Biochemist: A phenylalanine near the end of the target's chain stands out at this site. The target is a four helix bundle protein from Cyclobacteriaceae, and the binder is a 76-residue miniprotein.

Target: MKNIIVEKTFEFSIKILDSYFYLQSKHHYKLAEQIVKSGTSIGANVVEAQVAQSLKDFISKLEIASKEARETDYWLSLFDREELLQPFEGYCFLKSEIGEIIKILNSIIISFKRKLKTH

Starting binder: SETHARFVEVLKANRTNLDAIRSFYVENEDGLGPEVLAKFRKLVLVGATPEGTFDEESEDYQEALDELIAAAEAQA

Predicted starting complex, target first:
């Protein structure tokens, strides 16, 4: 039984770690810290959601993951430069994957935030 | 419990309708136990697609639904 969001966010986090070391090798230490913090927090919050003790907590953890994913997407867009992540072999994967992760998280969150107008 | 028995009926009647299942859960959460929550979370996570939709007909989704039904039956 495949849990797509757990697998995608873990694989994403591994590549985020690679991007962190790449940016450090180019002496972009502060920028590397920004993206690794937000980028690895996505999967960490998905793992927390898997063991949430209420539906409210489940959605809350996914909302945090979505917030971190949107921040990471911002950094990835900002880092689309020759001196930053453009030459990084994993950059295209990260840009594509973050979009899918955001879509998955938001579809789940939105489906629970709809009010039940008919009952 | 009666709530679990009602959930079993909803689950079996709505094998490809996550909206109906979600609606019942949200309205009746206080009467459903922790194993049912765990399987319901799994159903939702397994059903989500990279396109931002839900694939309620996939084998993985239907397996997760069977597990949820079993969890609800154990408490019915």
């Amino acid at each position: 039984m495949k849990n797509i969001i757990v697998e995608k966010t873990f694989e994403f986090s591994i590549k985020i770690l690679d991007s962190y070391f790449y940016l450090q090798s180019k002496h972009h230490y502060k920028l590397a810290e920004q993206i690794v913090k937000s980028g690895t927090s996505i999967g960490a919050n998905v793992v927390e959601a898997q063991v949430a003790q209420s539906l409210k907590d489940f959605i809350s953890k996914l909302e945090i993951a979505s917030k971190e994913a949107r921040e990471t997407d911002y950094w990835l867009s900002l880092f689309d430069r020759e001196e930053l992540l453009q030459p990084f072999e994993g950059y295209c994967f990260l840009k594509s994957e973050i979009g899918e992760i955001i879509k998955i998280l938001n579809s789940i969150i939105i489906s629970f935030k709809r009010k039940l107008k008919t009952h | 419990s009666e709530t679990h028995a009602r959930f079993v009926e909803v689950l079996k009647a709505n094998r490809t309708n996550l909206d109906a299942i979600r609606s019942f859960y949200v309205e009746n959460e206080d009467g459903l136990g922790p194993e049912v929550l765990a399987k319901f979370r799994k159903l939702v996570l397994v059903g989500a697609t990279p396109e931002g939709t839900f694939d309620e007909e996939s084998e993985d989704y239907q397996e997760a639904l069977d597990e949820l039904i079993a969890a609800a039956e154990a408490q019915a």

How do they meet?

Structural biologist: Every structure and outcome here is predicted by computation rather than measured at the bench. That phenylalanine, target Phe112, lies against binder Arg22 and Val26 from helix 2, and Phe40 and Val44 from helix 3. Helix 3 also covers target Phe58, the following loop meets target Ile108, and helix 4 reaches target Met1.

Biochemist: What happens with valine in place of Leu37 and tryptophan in place of Arg41, both in the binder's helix 3?

Structural biologist: That design scores far below the start. Arg41 hydrogen-bonds to the backbone of target Ala49, Gln50 and Ala52. Tryptophan loses those bonds, although it reaches target Leu55 and Phe112. Valine keeps leucine's contact with target Gln53 but loses Ser54. Either edit could be responsible.

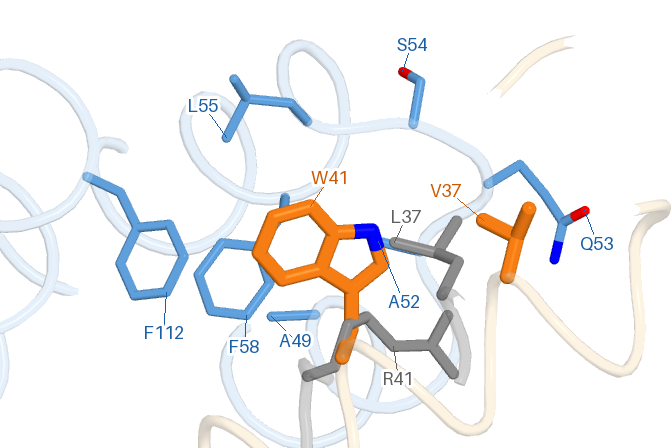
Tryptophan in place of Arg41 and valine in place of Leu37 near target Ala52, Gln53 and Phe58, with old side chains gray, new ones orange and target residues blue. In every panel, a dashed line is a polar contact in that particular model; the text follows the consensus of the predictions, so the two can differ.

Biochemist: And leucine in place of Tyr25, histidine in place of Glu27 and leucine in place of Gly52?

Structural biologist: It scores below the start. On helix 2, Leu25 still meets target Leu55, while His27 loses a faint contact with target His119. In the binder's loop, Leu52 rests against target Ser107 and Ile110, where glycine made little contact. Binder Leu37, however, leaves target Gln53 and Ser54, which may outweigh that gain.

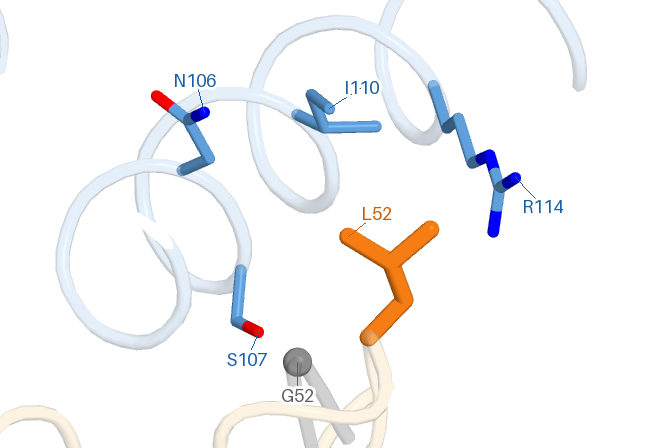
Leucine in place of Gly52 near target Ser107 and Ile110, with the old binder laid onto the new pose.

Biochemist: What about alanine in place of Leu37 with methionine in place of Phe40?

Structural biologist: This also scores below the start, which remains the running best. Methionine keeps the contact with target Phe112, but alanine seems too short to reach target Gln53 and Ser54. Binder Tyr25 and Glu29 also lose interactions with target Leu55.

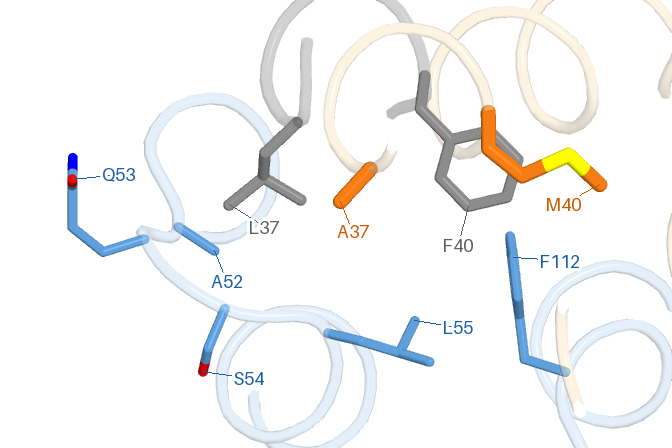
Alanine in place of Leu37 and methionine in place of Phe40, near target Gln53, Ser54 and Phe112.

Biochemist: How about tyrosine in place of Ser23, lysine in place of Arg41 and phenylalanine in place of Glu67?

Structural biologist: The design scores above the start, and all three edits enter the running best. Tyr23 on helix 2 gains a contact with target His119, and Phe67 on helix 4 lies against target Met1, which glutamate only grazed. Lys41, flexible and positive like arginine, keeps hydrogen bonds to the backbone of target Gln50 and Ala52. No single edit can take the credit.

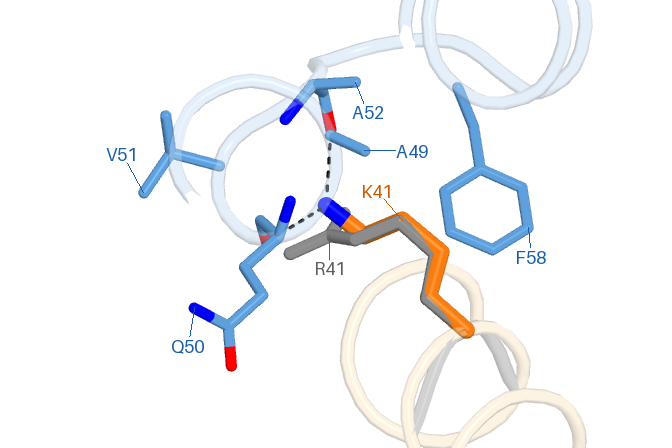
Lysine in place of Arg41, near target Gln50, Ala52 and Phe58.

Biochemist: And threonine in place of Tyr25 with proline in place of Leu37?

Structural biologist: That pair scores far below the running best. Thr25 still touches target Leu55, but Pro37 gives up target Gln53 and Ser54, and binder Lys41 loses its bond to target Gln50. Proline lacks a backbone amide hydrogen and may disturb helix 3.

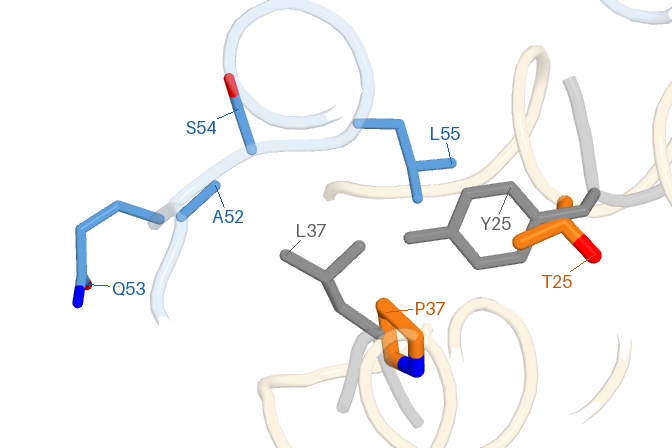
Proline in place of Leu37 and threonine in place of Tyr25, near target Gln53, Ser54 and Leu55.

Biochemist: What of threonine in place of Tyr23, tryptophan in place of Leu45 and histidine in place of Phe54?

Structural biologist: Together they score far below the running best. On helix 3, Leu45 touches target Phe58, while tryptophan also reaches target Ile5, Leu62, Ile108 and others. Thr23 trades target His119 for a hydrogen bond to target Lys115. In the loop, the more polar His54 only skims target Ser107 and Ile108, which phenylalanine covered. That loss may matter more than the added contacts.

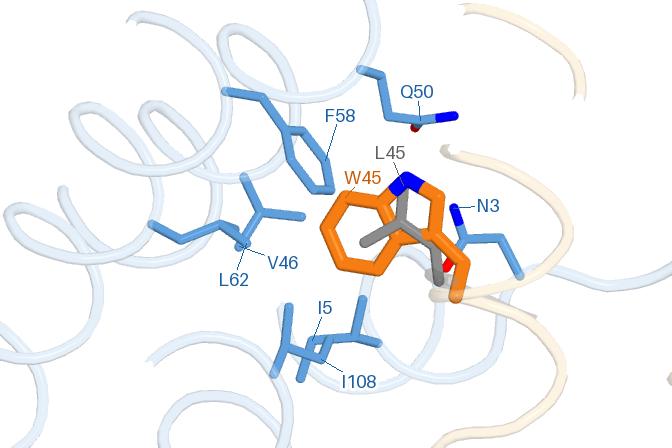
Tryptophan in place of Leu45, among target Ile5, Phe58, Leu62 and Ile108.

Biochemist: In the binder's loop, what about isoleucine in place of Thr49 and glutamine in place of Gly52?

Structural biologist: The design scores far below the running best and cannot be placed reliably on the target. Thr49 only brushed target Ile104, and Gly52 target Lys103 and Ser107, so contacts explain little. The loop may need glycine's backbone freedom.

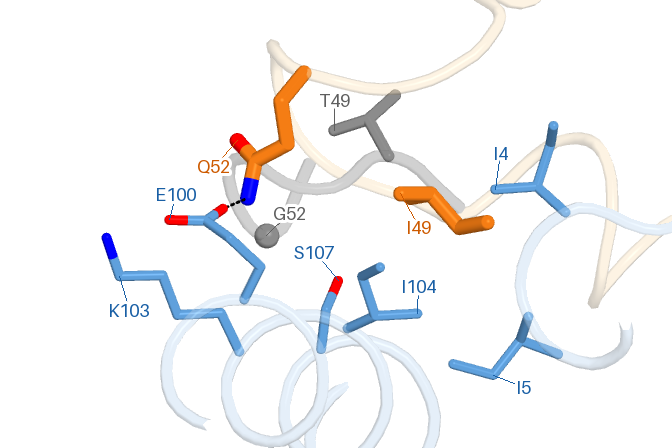
Isoleucine in place of Thr49 and glutamine in place of Gly52, with target Lys103, Ile104 and Ser107.

Biochemist: And isoleucine in place of Val26, with phenylalanine in place of both Lys42 and Leu45?

Structural biologist: It scores far below the running best, with no dependable binding arrangement. Previously, Val26 met target Phe112, Lys42 met target Met1 and Asn3, and Leu45 met target Phe58. Three bulkier side chains together might crowd the interface, but none can be singled out.

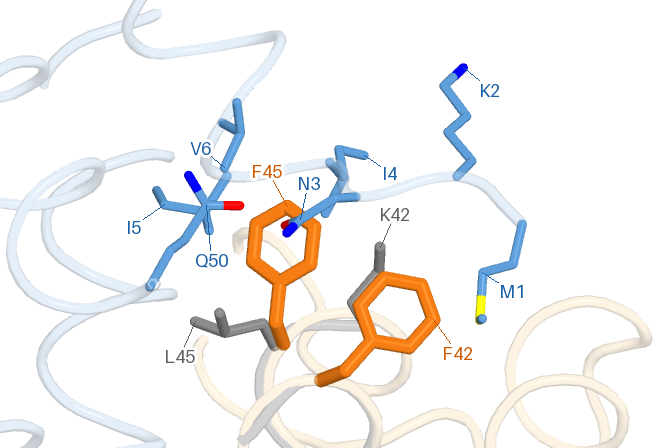
Phenylalanine in place of Leu45 and Lys42, laid onto the earlier pose near target Met1, Asn3 and Ile5.

Biochemist: What follows from isoleucine in place of Lys41, alanine in place of Glu63 and glutamate in place of Phe67?

Structural biologist: It scores about level with the running best, so the edits are not kept. Ile41 touches target Gln50 and Phe58 without lysine's hydrogen bonds. Ala63 loses a bond to the backbone of target Met1, while Glu67 still touches that residue. Those bonds seem dispensable, at least in this combination.

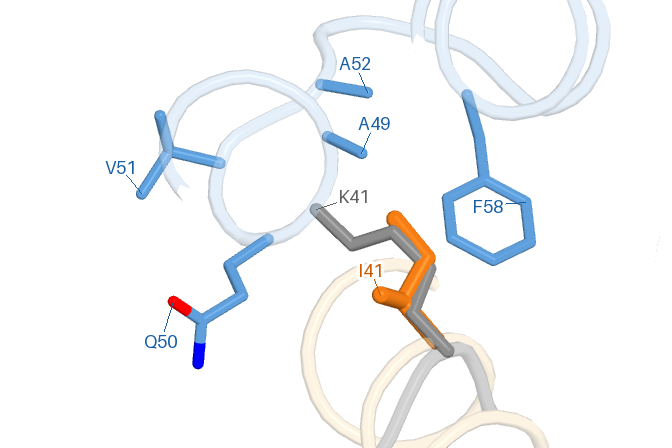
Isoleucine in place of Lys41, near target Gln50, Ala52 and Phe58.

Biochemist: And histidine in place of Thr53 with methionine in place of Asp60?

Structural biologist: This one scores below the running best. Either loop residue at 53 merely grazes target Ser107. On helix 4, Asp60 sits against target Met1 and Lys2, and methionine largely loses that contact. A short acidic side chain may better suit this positively charged end of the target.

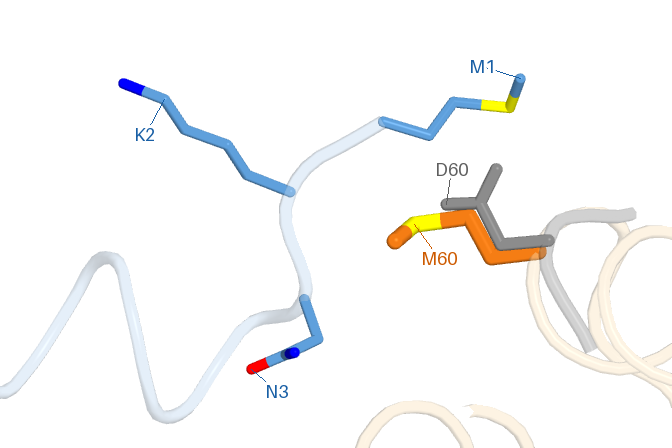
Methionine in place of Asp60, near target Met1, Lys2 and Asn3.

Biochemist: What about isoleucine in place of Arg22 and valine in place of Thr49?

Structural biologist: The pair scores above the running best, and both are carried forward. Arg22 bonded to the backbone of target Ser111 but sat near the like charge of target Arg114. Isoleucine lies against target Phe112 and Lys115, and binder Asp19 gains a salt bridge to that lysine. Val49 only brushes target Ile4 and Ile104. Relief of charge repulsion is plausible, though neither edit appears alone.

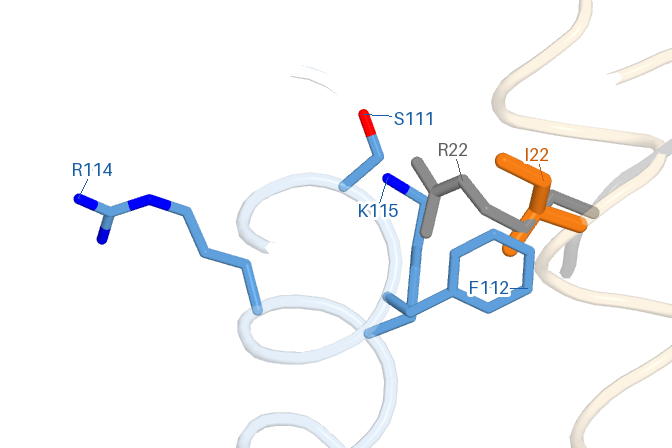
Isoleucine in place of Arg22, near target Phe112, Arg114 and Lys115.

Biochemist: And methionine in place of Ile22 with phenylalanine in place of Leu45?

Structural biologist: They score about the same as the running best, which stands. Met22 keeps isoleucine's contacts and adds target Ser111. Phe45 extends beyond target Ile5 and Phe58 to residues including Leu62 and Ile108. A ring apparently can fit here, but the extra contact brings no evident gain.

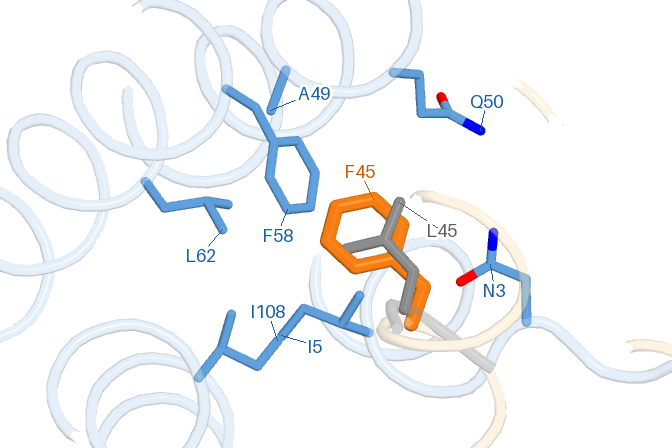
Phenylalanine in place of Leu45, among target Ile5, Phe58, Leu62 and Ile108.

Biochemist: How do arginine in place of Glu29 and tyrosine in place of Glu51 fare?

Structural biologist: They score far below the running best, and the binder's placement becomes uncertain. Glu29 on helix 2 hydrogen-bonded to the backbone of target Leu55, whereas Glu51 in the loop hardly met target Lys103. Arginine cannot accept a hydrogen bond as glutamate does, which may contribute.

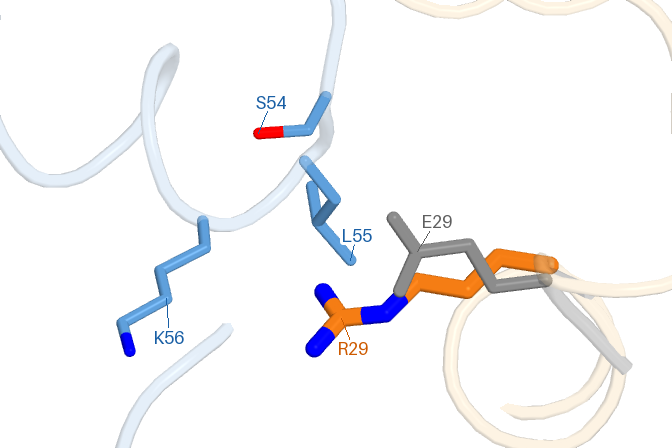
Arginine in place of Glu29, laid onto the earlier pose near target Ser54, Leu55 and Lys56.

Biochemist: What about serine in place of Tyr23 and leucine in place of Phe67?

Structural biologist: This design scores above the running best and replaces it. Ser23 touches target Lys115 where tyrosine touched His119, and Leu67 makes only faint contact with target Met1, which phenylalanine lay against. The contacts don't explain the gain, but neither ring appears necessary.

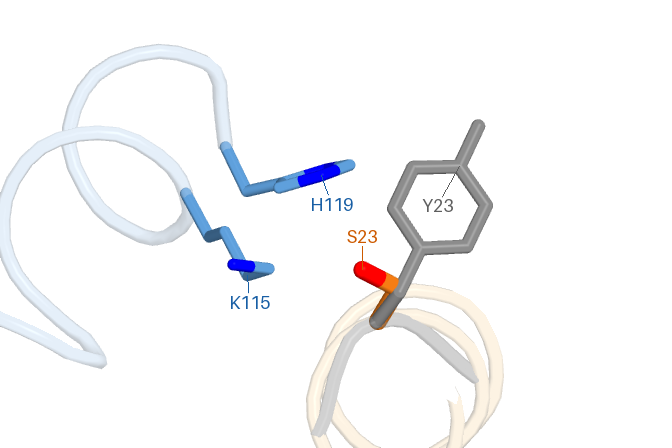
Serine in place of Tyr23, near target Lys115 and His119.

Biochemist: And leucine in place of both Asp19 and Phe54, with isoleucine in place of Leu67?

Structural biologist: The result scores far below the running best. Leu19 on helix 2 touches target Ser111 but forfeits the salt bridge to target Lys115. Leu54 loses most of the ring's contact with target Ser107, Ile108 and Ser111. Ile67, like leucine, just skims target Met1, so the other two edits are likelier causes.

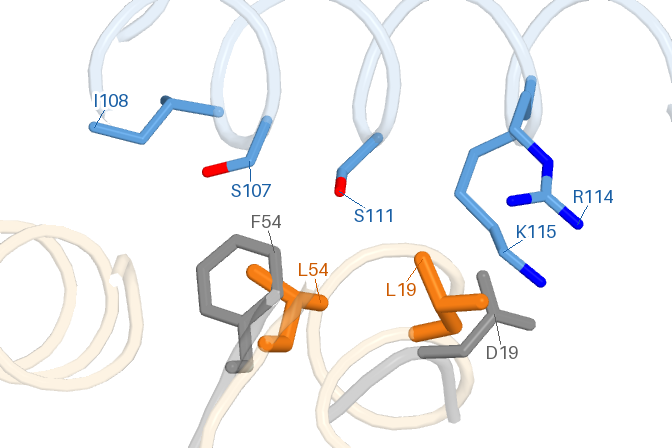
Leucine in place of Phe54 and Asp19, near target Ser107, Ile108, Ser111 and Lys115.

Biochemist: What about alanine in place of Glu63 with methionine in place of Leu67?

Structural biologist: It scores roughly even with the running best, and neither edit is kept. Contact with target Met1 fades at binder position 63 and grows at 67, so the changes may offset each other.

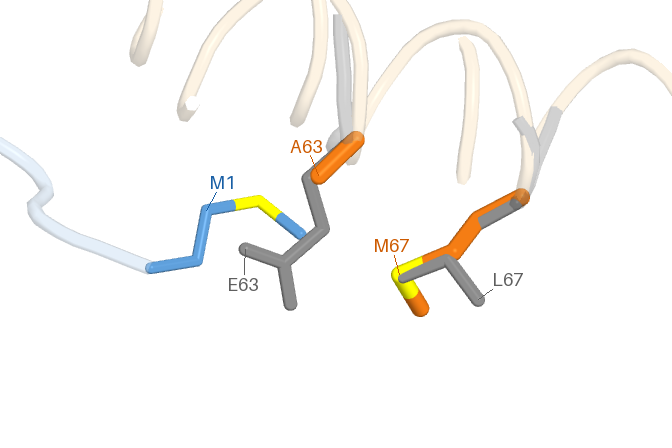
Alanine in place of Glu63 and methionine in place of Leu67, beside target Met1.

Biochemist: Which design is best overall?

Structural biologist: The one with isoleucine in place of Arg22, lysine in place of Arg41, valine in place of Thr49 and leucine in place of Glu67. It scores far above the start, with a confidently predicted interface.

Its sequence: SETHARFVEVLKANRTNLDAIISFYVENEDGLGPEVLAKFKKLVLVGAVPEGTFDEESEDYQEALDLLIAAAEAQA

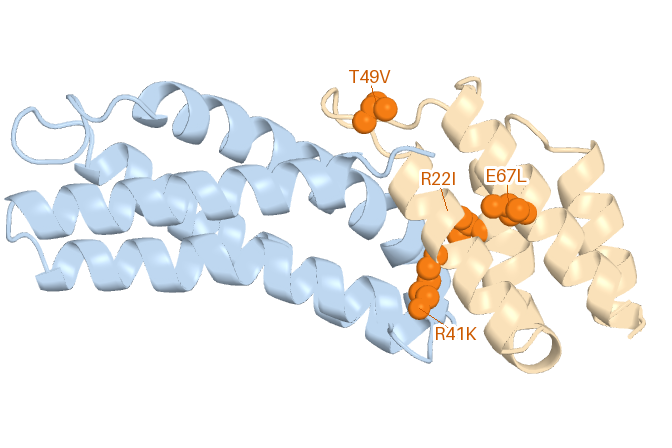
The whole final complex, with the target pale blue, the binder pale orange and side chains that differ from the start as orange spheres.

Biochemist: So what does this target want from a binder?

Structural biologist: The predictions favor a hydrophobic centre, with binder Ile22, Val26, Phe40, Val44 and Leu45 covering target Phe112 and Phe58. Methionine at 22 and phenylalanine at 45 are tolerated together. Around that centre, they favor Leu37 against target Gln53 and Ser54, aromatic Tyr25 on target Leu55, and Phe54 over target Ile108.

At the edges they favor acidic side chains: Asp19 for target Lys115, Glu29 for the backbone of target Leu55, and Asp60 for target Met1 and Lys2. Lysine suits binder position 41, where isoleucine also seems acceptable, and positions 63 and 67 look permissive.

They argue against a positive charge near target Arg114, tryptophan at binder 41 or 45, shortening Leu37, and replacing Tyr25, Gly52 or Phe54. Because the edits all come in groups, each of these preferences is an inference.